# Substitutions in an antibody Fv designed against a DUF3768 protein

The target is a DUF3768 domain-containing protein from Rhodobacterales.

Target sequence: MSGTQWRTAAETTAMIRDLNDAFRKDLRGGKLLLSSGIIAKLGNETAALLRAISDFDHFSADDDPYGEHDFGCTSWQGDPIFWKIDYLDADTVLGYPDPADPDQTVRVLTVMMAWEY

Starting Fv, with heavy (HC) and light (LC) chains each numbered sequentially: VH: QVQLVQSGAEVKKPGASVKVSCRASGYYFELYLYSWVRQAPGQGLEWMGWITPLLDRTDYSQKLQGRVTMTTDTSTNTVYMELRTLQSDDTAVYYCARTLGWFLIFEGDEDTDVWGQGTTVTVSS VL: DVVMTQSPLSLPVTLGQPASISCRSSQSLVFVKGENELNWFQQGPGQSPRRLIYKASNRDSGVPDRFSGSGSGTDFTLKISRVEAEDVGVYYCMQDKYERYTFGGGTKVEIK

The two are predicted to dock like this:
């Protein structure tokens, strides 16, 4: 059985946020999806952008209303860039994963130009 | 037109080190994962490790941990593999291979793997 | 590390006949969406390896349709429906679910 115990909603949000922050920094256990716009615009600069996203810490209420750190907006040489974390579920009965349970959830960090969203 | 071109054959004595280079052509060098795989004469393929320039990360096979170092030079699109304290059973053909990596998805079609031509390293006294 | 066991080690076949190669992993290779992180490689004499199959059953671009992969979990099979002379070589399974990739020991396909 999972080591997950009964939790408050605030505790669940904090667990999700911590998992999202950890994943954004090292991509362990998940995937990185790069849009065609990012590839075309940044080319060899893509690694620098991803390092800036790894260090991102300026979450706003507009961009992060639930405090889960699953979305952000930044600028790269004047161009607006979005990044987001989505949760994929391999095979749960519910059809959607529990983001607080890394055994159910494969995280995908998507990086895209704002106009690709 | 994507190629991996490896450095030439080397002959080494036991105890020495070897550093094999693998130069990638094309764009987006940092976005791929690069593996090194070796094959001793008459033997199967042995994965040695991978390096991801994007994440500045490596992972090495347990057998070779401590003796192998993989590095990159992004200015020349080159991956290096250095194997230290060579023994006669390190005699092998050393291949580099490029993939998108376990973590990376490009929007659009997936690429096939790309392999270098191999570098023969002979360790003899 | 995940142990990959292939059988047979040597597979002599008559041209035009089918061939079947087994691969077993010590741990389940099932991952996201029930996909299996199992690859098949072919290495002709004197050549670099090339991937034939990824995610257990998907042929790479340019791979003839006489090659097919199947299986799930820990047991996998590569089939060649009609062996041709160019299919001679060694076939390897490889898992990339875990960070330390591992190959099977190889199966040498030869023409009788």
């Amino acid at each position: 059985m999972s080591g997950t115990q009964w939790r408050t909603a605030a505790e669940t949000t904090a667990m999700i946020r911590d998992l999202n922050d950890a994943f954004r920094k090292d991509l362990r256990g998940g995937k990185l999806l790069l849009s065609s716009g990012i590839i075309a615009k940044l080319g060899n600069e893509t690694a620098a952008l991803l390092r800036a996203i790894s260090d991102f810490d300026h979450f706003s209420a507009d961009d992060d209303p639930y405090g889960e750190h699953d979305f952000g907006c930044t600028s790269w040489q004047g161009d607006p860039i979005f990044w987001k974390i989505d949760y994929l579920d391999a095979d749960t009965v519910l059809g959607y994963p529990d983001p607080a349970d890394p055994d159910q959830t494969v995280r995908v960090l998507t990086v895209m130009m704002a106009w690709e969203y | 037109q994507v190629q991996l071109v490896q450095s030439g054959a080397e002959v080494k004595k036991p105890g020495a080190s070897v550093k094999v280079s693998c130069r990638a052509s094309g764009y987006y060098f940092e976005l791929y994962l690069y593996s090194w795989v070796r094959q001793a004469p008459g033997q199967g393929l042995e994965w040695m490790g991978w390096i991801t320039p994007l994440l500045d990360r490596t992972d090495y096979s347990q057998k070779l941990q401590g003796r192998v170092t993989m590095t990159t030079d992004t200015s020349t699109n080159t991956v290096y593999m250095e194997l230290r304290t060579l023994q006669s059973d390190d005699t092998a053909v050393y291949y580099c291979a490029r993939t998108l990596g376990w973590f990376l998805i490009f929007e659009g079609d997936e690429d096939t793997d790309v392999w270098g031509q191999g570098t023969t390293v002979t360790v003899s006294s | 590390d995940v142990v990959m066991t292939q059988s047979p080690l040597s597979l002599p076949v008559t041209l035009g006949q089918p061939a079947s190669i087994s691969c077993r992993s010590s741990q389940s290779l099932v991952f996201v969406k029930g996909e299996n992180e199992l690859n098949w490689f072919q290495q002709g004499p004197g050549q670099s390896p090339r991937r034939l199959i990824y995610k257990a059953s998907n042929r790479d671009s340019g791979v003839p349709d006489r090659f097919s992969g199947s299986g799930s979990g820990t047991d996998f099979t590569l089939k060649i429906s009609r062996v041709e002379a160019e299919d001679v070589g060694v076939y390897y399974c490889m898992q990339d679910k875990y960070e330390r990739y591992t190959f099977g020991g190889g199966t040498k396909v030869e023409i009788k």

All structures and effects on binding described here come from computation, not experiment.

Trial 1. The variant carrying HC Leu54→Ile, Leu104→Trp and Glu107→Leu is predicted to destabilize binding. It cannot be placed reliably on the target, so only the old contacts are informative. HC Leu54 in CDR-H2 lies against the target's helical Ala47 and Leu50. In CDR-H3, Leu104 covers target strand residues Leu32 and Leu34, and Glu107 hydrogen-bonds to the backbone of target Leu34 and Ser36. Any of these may be disturbed, and the starting design remains the baseline.

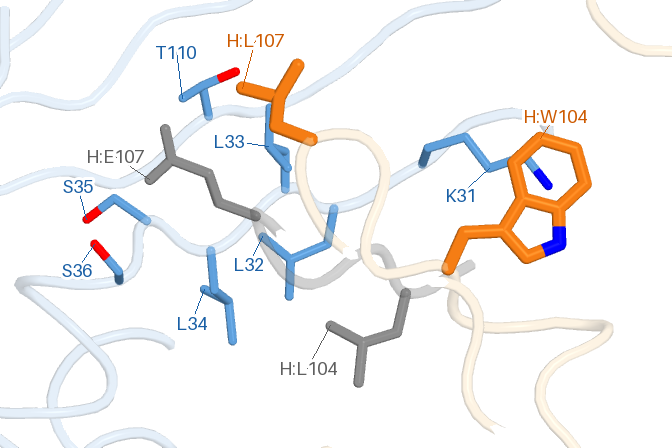
HC Glu107→Leu and Leu104→Trp, laid onto the earlier pose near target Lys31 to Ser36, with old side chains gray, new ones orange and target residues blue. These views use one predicted model apiece and draw its polar contacts as dashes; the description keeps to bonds found in a majority of the models.

Trial 2. With HC Pro53→Leu and Phe106→Ile, predicted binding improves on the baseline. HC position 53 trades a marginal contact with target Arg51 for one with Ala47. HC Ile106 keeps the phenylalanine's contact with target Ile39 but not Leu34, while HC Phe29 and Glu30 gain backbone hydrogen bonds to target Asn44. A smaller hydrophobe, or release of the proline's constraint, may let the loops settle differently. Both substitutions are carried forward.

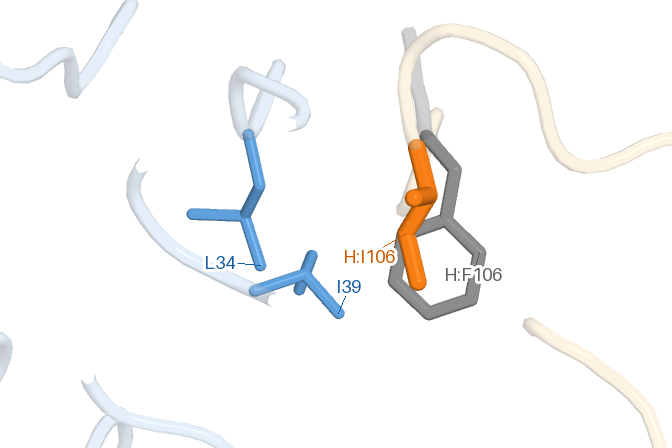
HC Phe106→Ile beside target Leu34 and Ile39.

Trial 3. The effect of HC Leu31→Trp and Phe103→Ser on modelled engagement is a large reduction. No dependable binding geometry emerges. In the baseline, HC Leu31 of CDR-H1 rests against target Ile39 and Thr46, and HC Phe103 pairs its backbone with target Leu32. Tryptophan may crowd the first site, and serine removes a large hydrophobe from the second. Neither is kept.

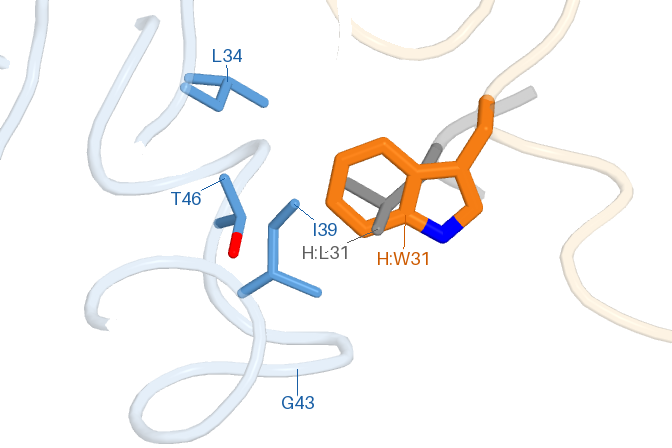
HC Leu31→Trp among target Leu34, Ile39, Gly43 and Thr46.

Trial 4. All told, the variant with HC Asp109→Phe, LC Val30→Leu and LC Lys33→Glu is expected to bind more strongly. The first two positions make no lasting target contact before or after, and LC position 33 merely shifts from grazing target Leu88 to grazing Thr92 and Val93. Nearby, LC Phe31 gains contact with target Gly30. HC Leu53 gains a backbone hydrogen bond to target Arg51, while those to Asn44 disappear. The contacts do not clearly explain the improvement. This variant becomes the baseline.

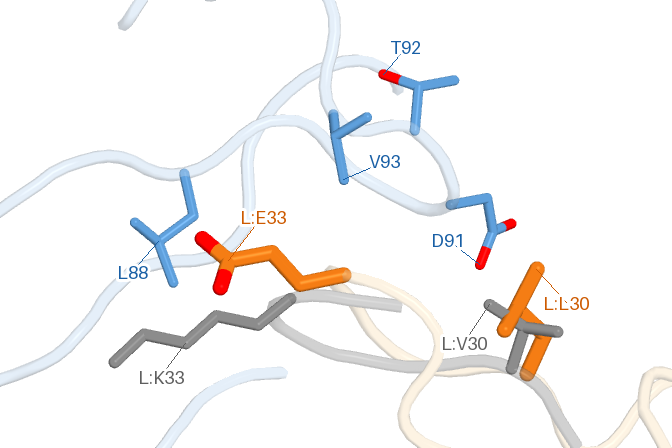
LC Lys33→Glu and Val30→Leu near target Leu88, Asp91, Thr92 and Val93.

Trial 5. Taken together, HC Leu104→Phe and Ile105→Asn appear to disfavor binding in the model. HC Phe104 still covers target Leu32 and Leu34, and HC Asn105 retains backbone pairing with both. However, the isoleucine's contact with target Leu33 is lost, as is that of HC Ile106 with Leu34. A polar amide is plausibly a poor partner for this leucine-rich strand, although the bulkier phenylalanine may also contribute. The baseline stands.

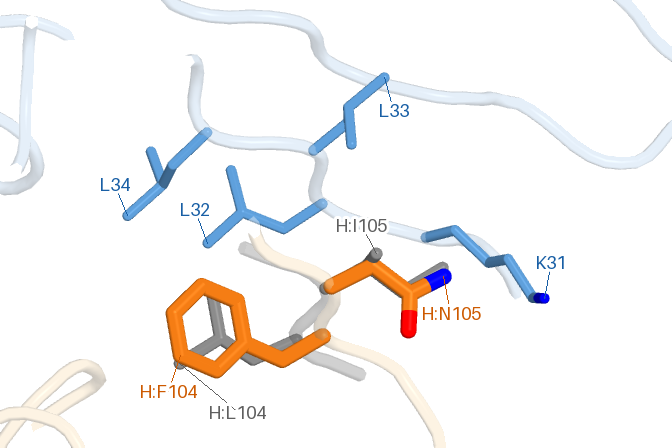
HC Ile105→Asn and Leu104→Phe along target Lys31 to Leu34.

Trial 6. HC Glu30→Leu with Phe103→Val is computed to destabilize binding. HC Leu30 turns a glancing contact with target Asn44 into packing and a backbone hydrogen bond. HC Val103 preserves the pairing with target Leu32 but leaves Leu27 for Lys31. The shorter side chain may cover the target's hydrophobic surface less well, outweighing any gain at Asn44. The pair is discarded.

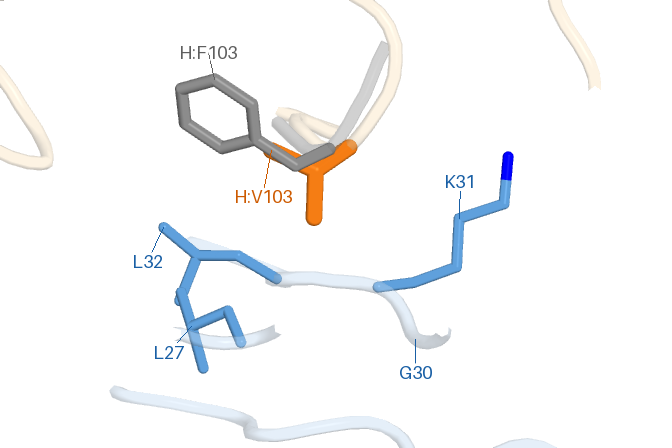
HC Phe103→Val near target Leu27, Gly30, Lys31 and Leu32.

Trial 7. With HC Trp102→Pro and LC Glu33→Leu, predicted binding is about unchanged. The backbone hydrogen bond from HC position 102 to target Lys31 survives, presumably through the carbonyl, since proline has no amide hydrogen. LC Leu33 settles against target Leu88, while LC Phe31 loses target Gly30. The indole seems dispensable in this combination, but the baseline is retained.

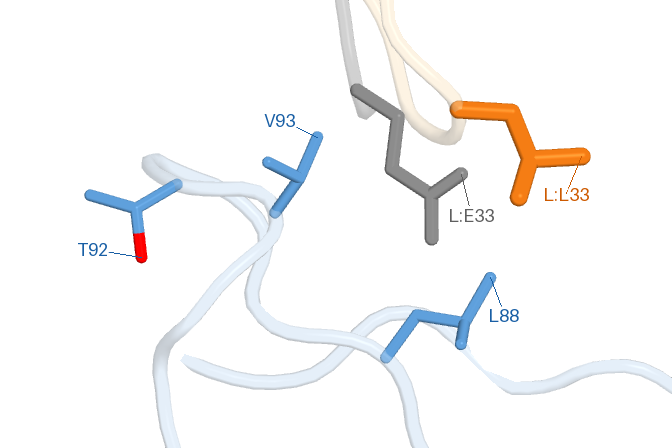
LC Glu33→Leu near target Leu88, Thr92 and Val93.

Trial 8. HC Leu31→Met, Asp56→Ala and Ile106→Pro sharply reduce modelled engagement. HC Met31 gives up target Thr46 and only brushes Ile39, and HC Ala56, at a previously unengaged position, just reaches target Arg51. HC Pro106 loses the isoleucine's contacts with target Leu34 and Ile39, and its neighbors Ile105 and Glu107 both lose backbone pairing with Leu34. This suggests that proline distorts the segment running along the target strand, though its effect is not isolated. None is carried forward.

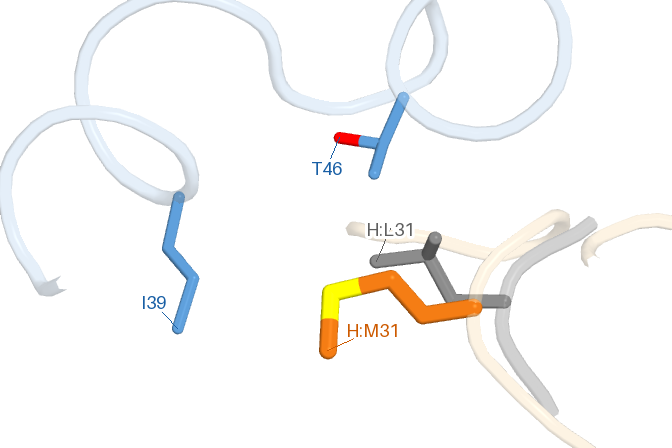
HC Leu31→Met beside target Ile39 and Thr46.

Trial 9. Overall, the variant with HC Leu31→Ser, HC Ile105→Val and LC Lys55→Tyr is expected to bind far more weakly. HC Val105 reproduces the isoleucine's contacts, and LC Tyr55 removes a positive charge near target Lys31, so neither looks harmful. HC Ser31, however, only skims target Gly43, Asn44 and Thr46, whereas leucine packs against Thr46. Lost hydrophobic bulk there is the likeliest cause. The baseline stays.

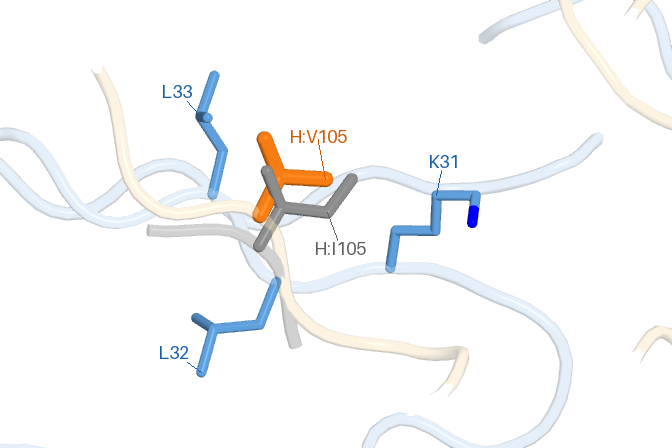
HC Ile105→Val beside target Lys31, Leu32 and Leu33.

Trial 10. As a pair, HC Glu30→Val and LC Glu99→Arg appear neutral for predicted binding. HC Val30 closes in on target Asn44 and makes a backbone hydrogen bond to it, while the change in CDR-L3 abolishes the salt bridge between LC Glu99 and target Arg28. The gain and loss may cancel, or both may be minor. Neither substitution is adopted.

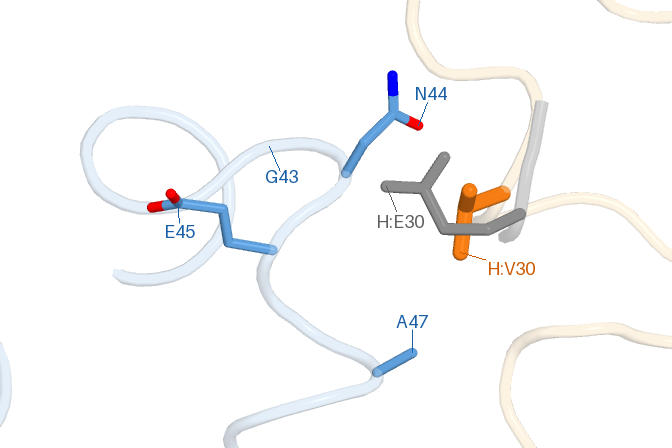
HC Glu30→Val near target Gly43, Asn44, Glu45 and Ala47.

Trial 11. HC Ile105→Pro with Ile106→Ala is predicted to be strongly destabilizing for binding. Both positions disengage, giving up backbone pairing with target Leu32 and Leu34 and side-chain contact with Leu33, Leu34 and Ile39. The backbone hydrogen bonds of HC Trp102 and Phe103 go as well. Proline cannot donate a backbone hydrogen bond and alanine offers little surface, which together probably peel CDR-H3 off the strand. The variant is set aside.

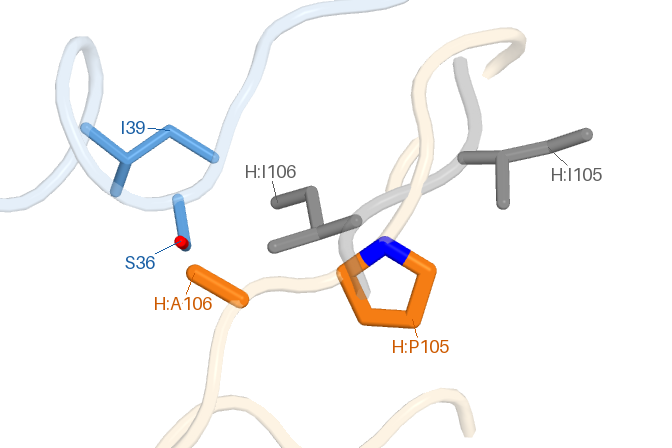
HC Ile105→Pro and Ile106→Ala near target Ser36 and Ile39, with the old binder laid onto the new pose.

Trial 12. With HC Arg57→Tyr, LC Leu30→Tyr and LC Lys55→Ile, computed binding weakens relative to the baseline. HC Tyr57 replaces a like-charge approach to target Arg28 with a hydrogen bond and packing. LC Tyr30 newly reaches target Asp91, and LC Ile55 removes the charge near target Lys31. These changes look favorable, and the lost contacts with target Arg51 and Gly30 also occur in neutral trials, so the result is unexplained. The baseline holds.

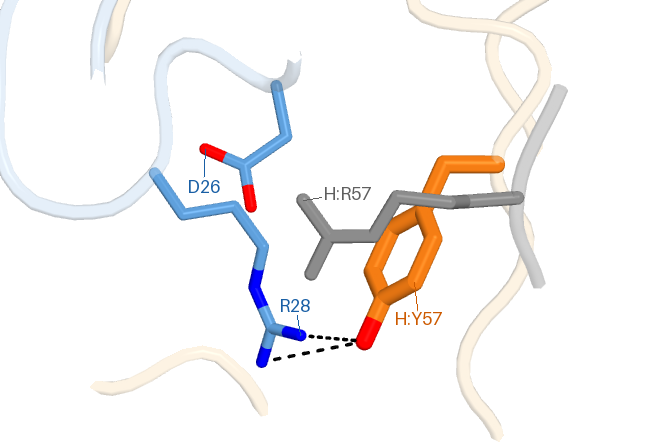
HC Arg57→Tyr beside target Asp26 and Arg28.

Trial 13. The effect of HC Phe103→Leu and Leu104→Ala on modelled engagement is a reduction. HC Leu103 keeps its backbone pairing with target Leu32 but no longer reaches Leu27. HC Ala104 scarcely meets target Leu32 and leaves Leu34 altogether, and HC Trp102 loses its hydrogen bond to target Lys31. Shrinking both side chains probably leaves the target's leucines less buried. Neither is retained.

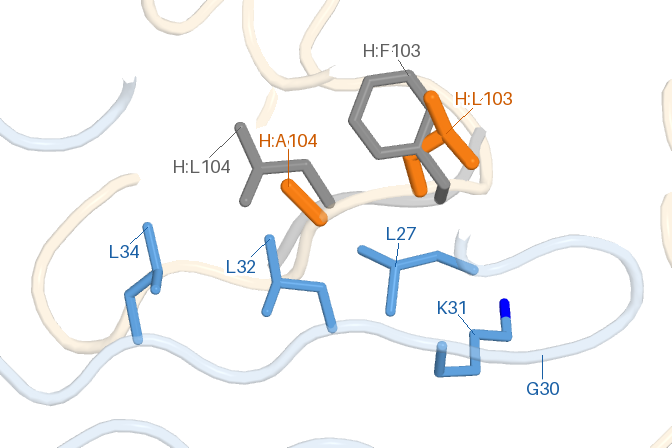
HC Phe103→Leu and Leu104→Ala near target Leu27, Lys31, Leu32 and Leu34.

Trial 14. All told, the variant with HC Tyr28→Gln and LC Leu30→Glu is expected to bind about as well as the baseline. HC Gln28 keeps the tyrosine's contact with target Gly43 but drops Ile39, and LC position 30 remains unengaged. Both sites seem to tolerate a polar residue in this combination. The baseline is unchanged.

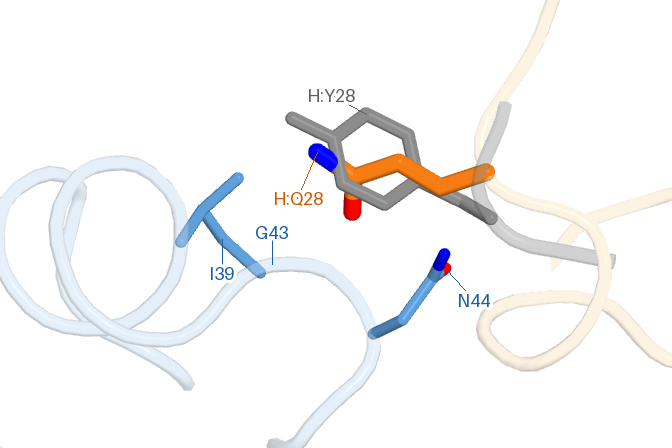
HC Tyr28→Gln near target Ile39, Gly43 and Asn44.

Trial 15. Taken together, HC Leu31→Ile and Thr52→Ser appear to favor binding in the model. HC Ile31 contacts both target Ile39 and Thr46, where the baseline leucine holds only Thr46. HC position 52 stays out of contact. HC Phe29 and Glu30 regain backbone hydrogen bonds to target Asn44, while HC Leu53 loses its bond to target Arg51. The β-branched side chain may fit this site better, although an indirect effect of the serine cannot be excluded. Both substitutions are kept.

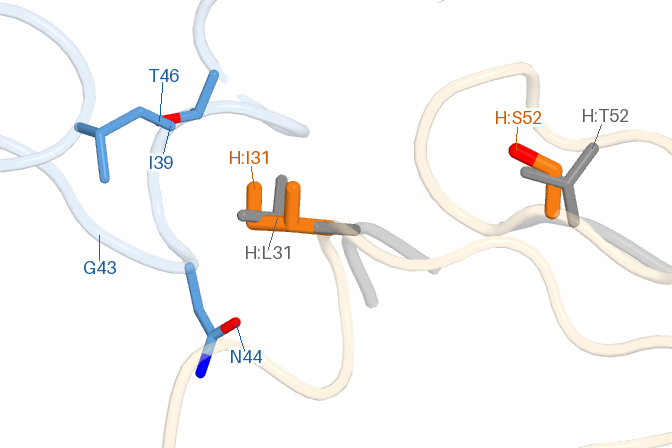
HC Leu31→Ile and Thr52→Ser, with target Ile39, Gly43, Asn44 and Thr46.

The trial 15 variant is the best overall, with a confidently modelled interface and far better predicted binding than the start. It carries HC Leu31→Ile, Thr52→Ser, Pro53→Leu, Phe106→Ile and Asp109→Phe, plus LC Val30→Leu and Lys33→Glu.

Final design: VH: QVQLVQSGAEVKKPGASVKVSCRASGYYFEIYLYSWVRQAPGQGLEWMGWISLLLDRTDYSQKLQGRVTMTTDTSTNTVYMELRTLQSDDTAVYYCARTLGWFLIIEGFEDTDVWGQGTTVTVSS VL: DVVMTQSPLSLPVTLGQPASISCRSSQSLLFVEGENELNWFQQGPGQSPRRLIYKASNRDSGVPDRFSGSGSGTDFTLKISRVEAEDVGVYYCMQDKYERYTFGGGTKVEIK

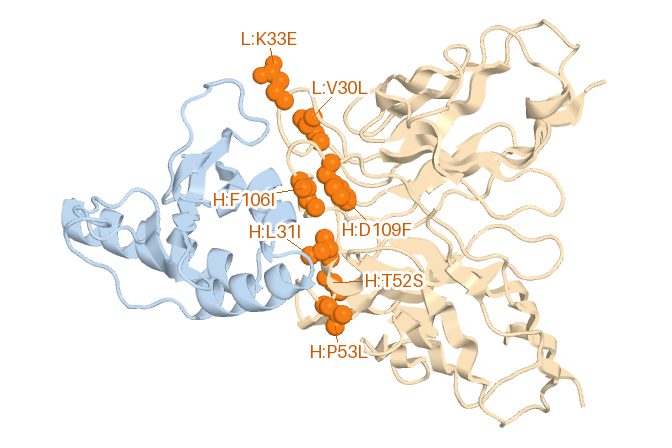
The whole final complex, with the target pale blue, the binder pale orange and side chains that differ from the start as orange spheres.

Because no substitution is tested alone, preferences at individual positions are inferences. The predictions favor a CDR-H3 whose backbone pairs with the target strand from Lys31 to Leu34, through HC positions 102, 103, 105 and 107. The adjoining hydrophobic surface of target Leu27, Leu32, Leu33, Leu34 and Ile39 is best served by phenylalanine at HC 103, leucine at HC 104 and isoleucine at HC 105 and 106. Target Ile39 and Thr46 appear to suit a compact, branched hydrophobe at HC 31, preferably isoleucine. In the final model, HC Leu54 covers target Ala47 and Leu50, LC Phe31 and Val32 meet target Val106, and LC Glu37 and Glu99 form salt bridges with target Lys31 and Arg28, respectively. HC positions 28 and 102 and LC position 33 seem more permissive.

The modelled results argue against proline at HC 105 or 106, smaller or polar side chains at HC 103 to 105, and tryptophan, methionine or serine at HC 31. Adding peripheral contacts or removing nearby like charges does not reliably improve predicted binding.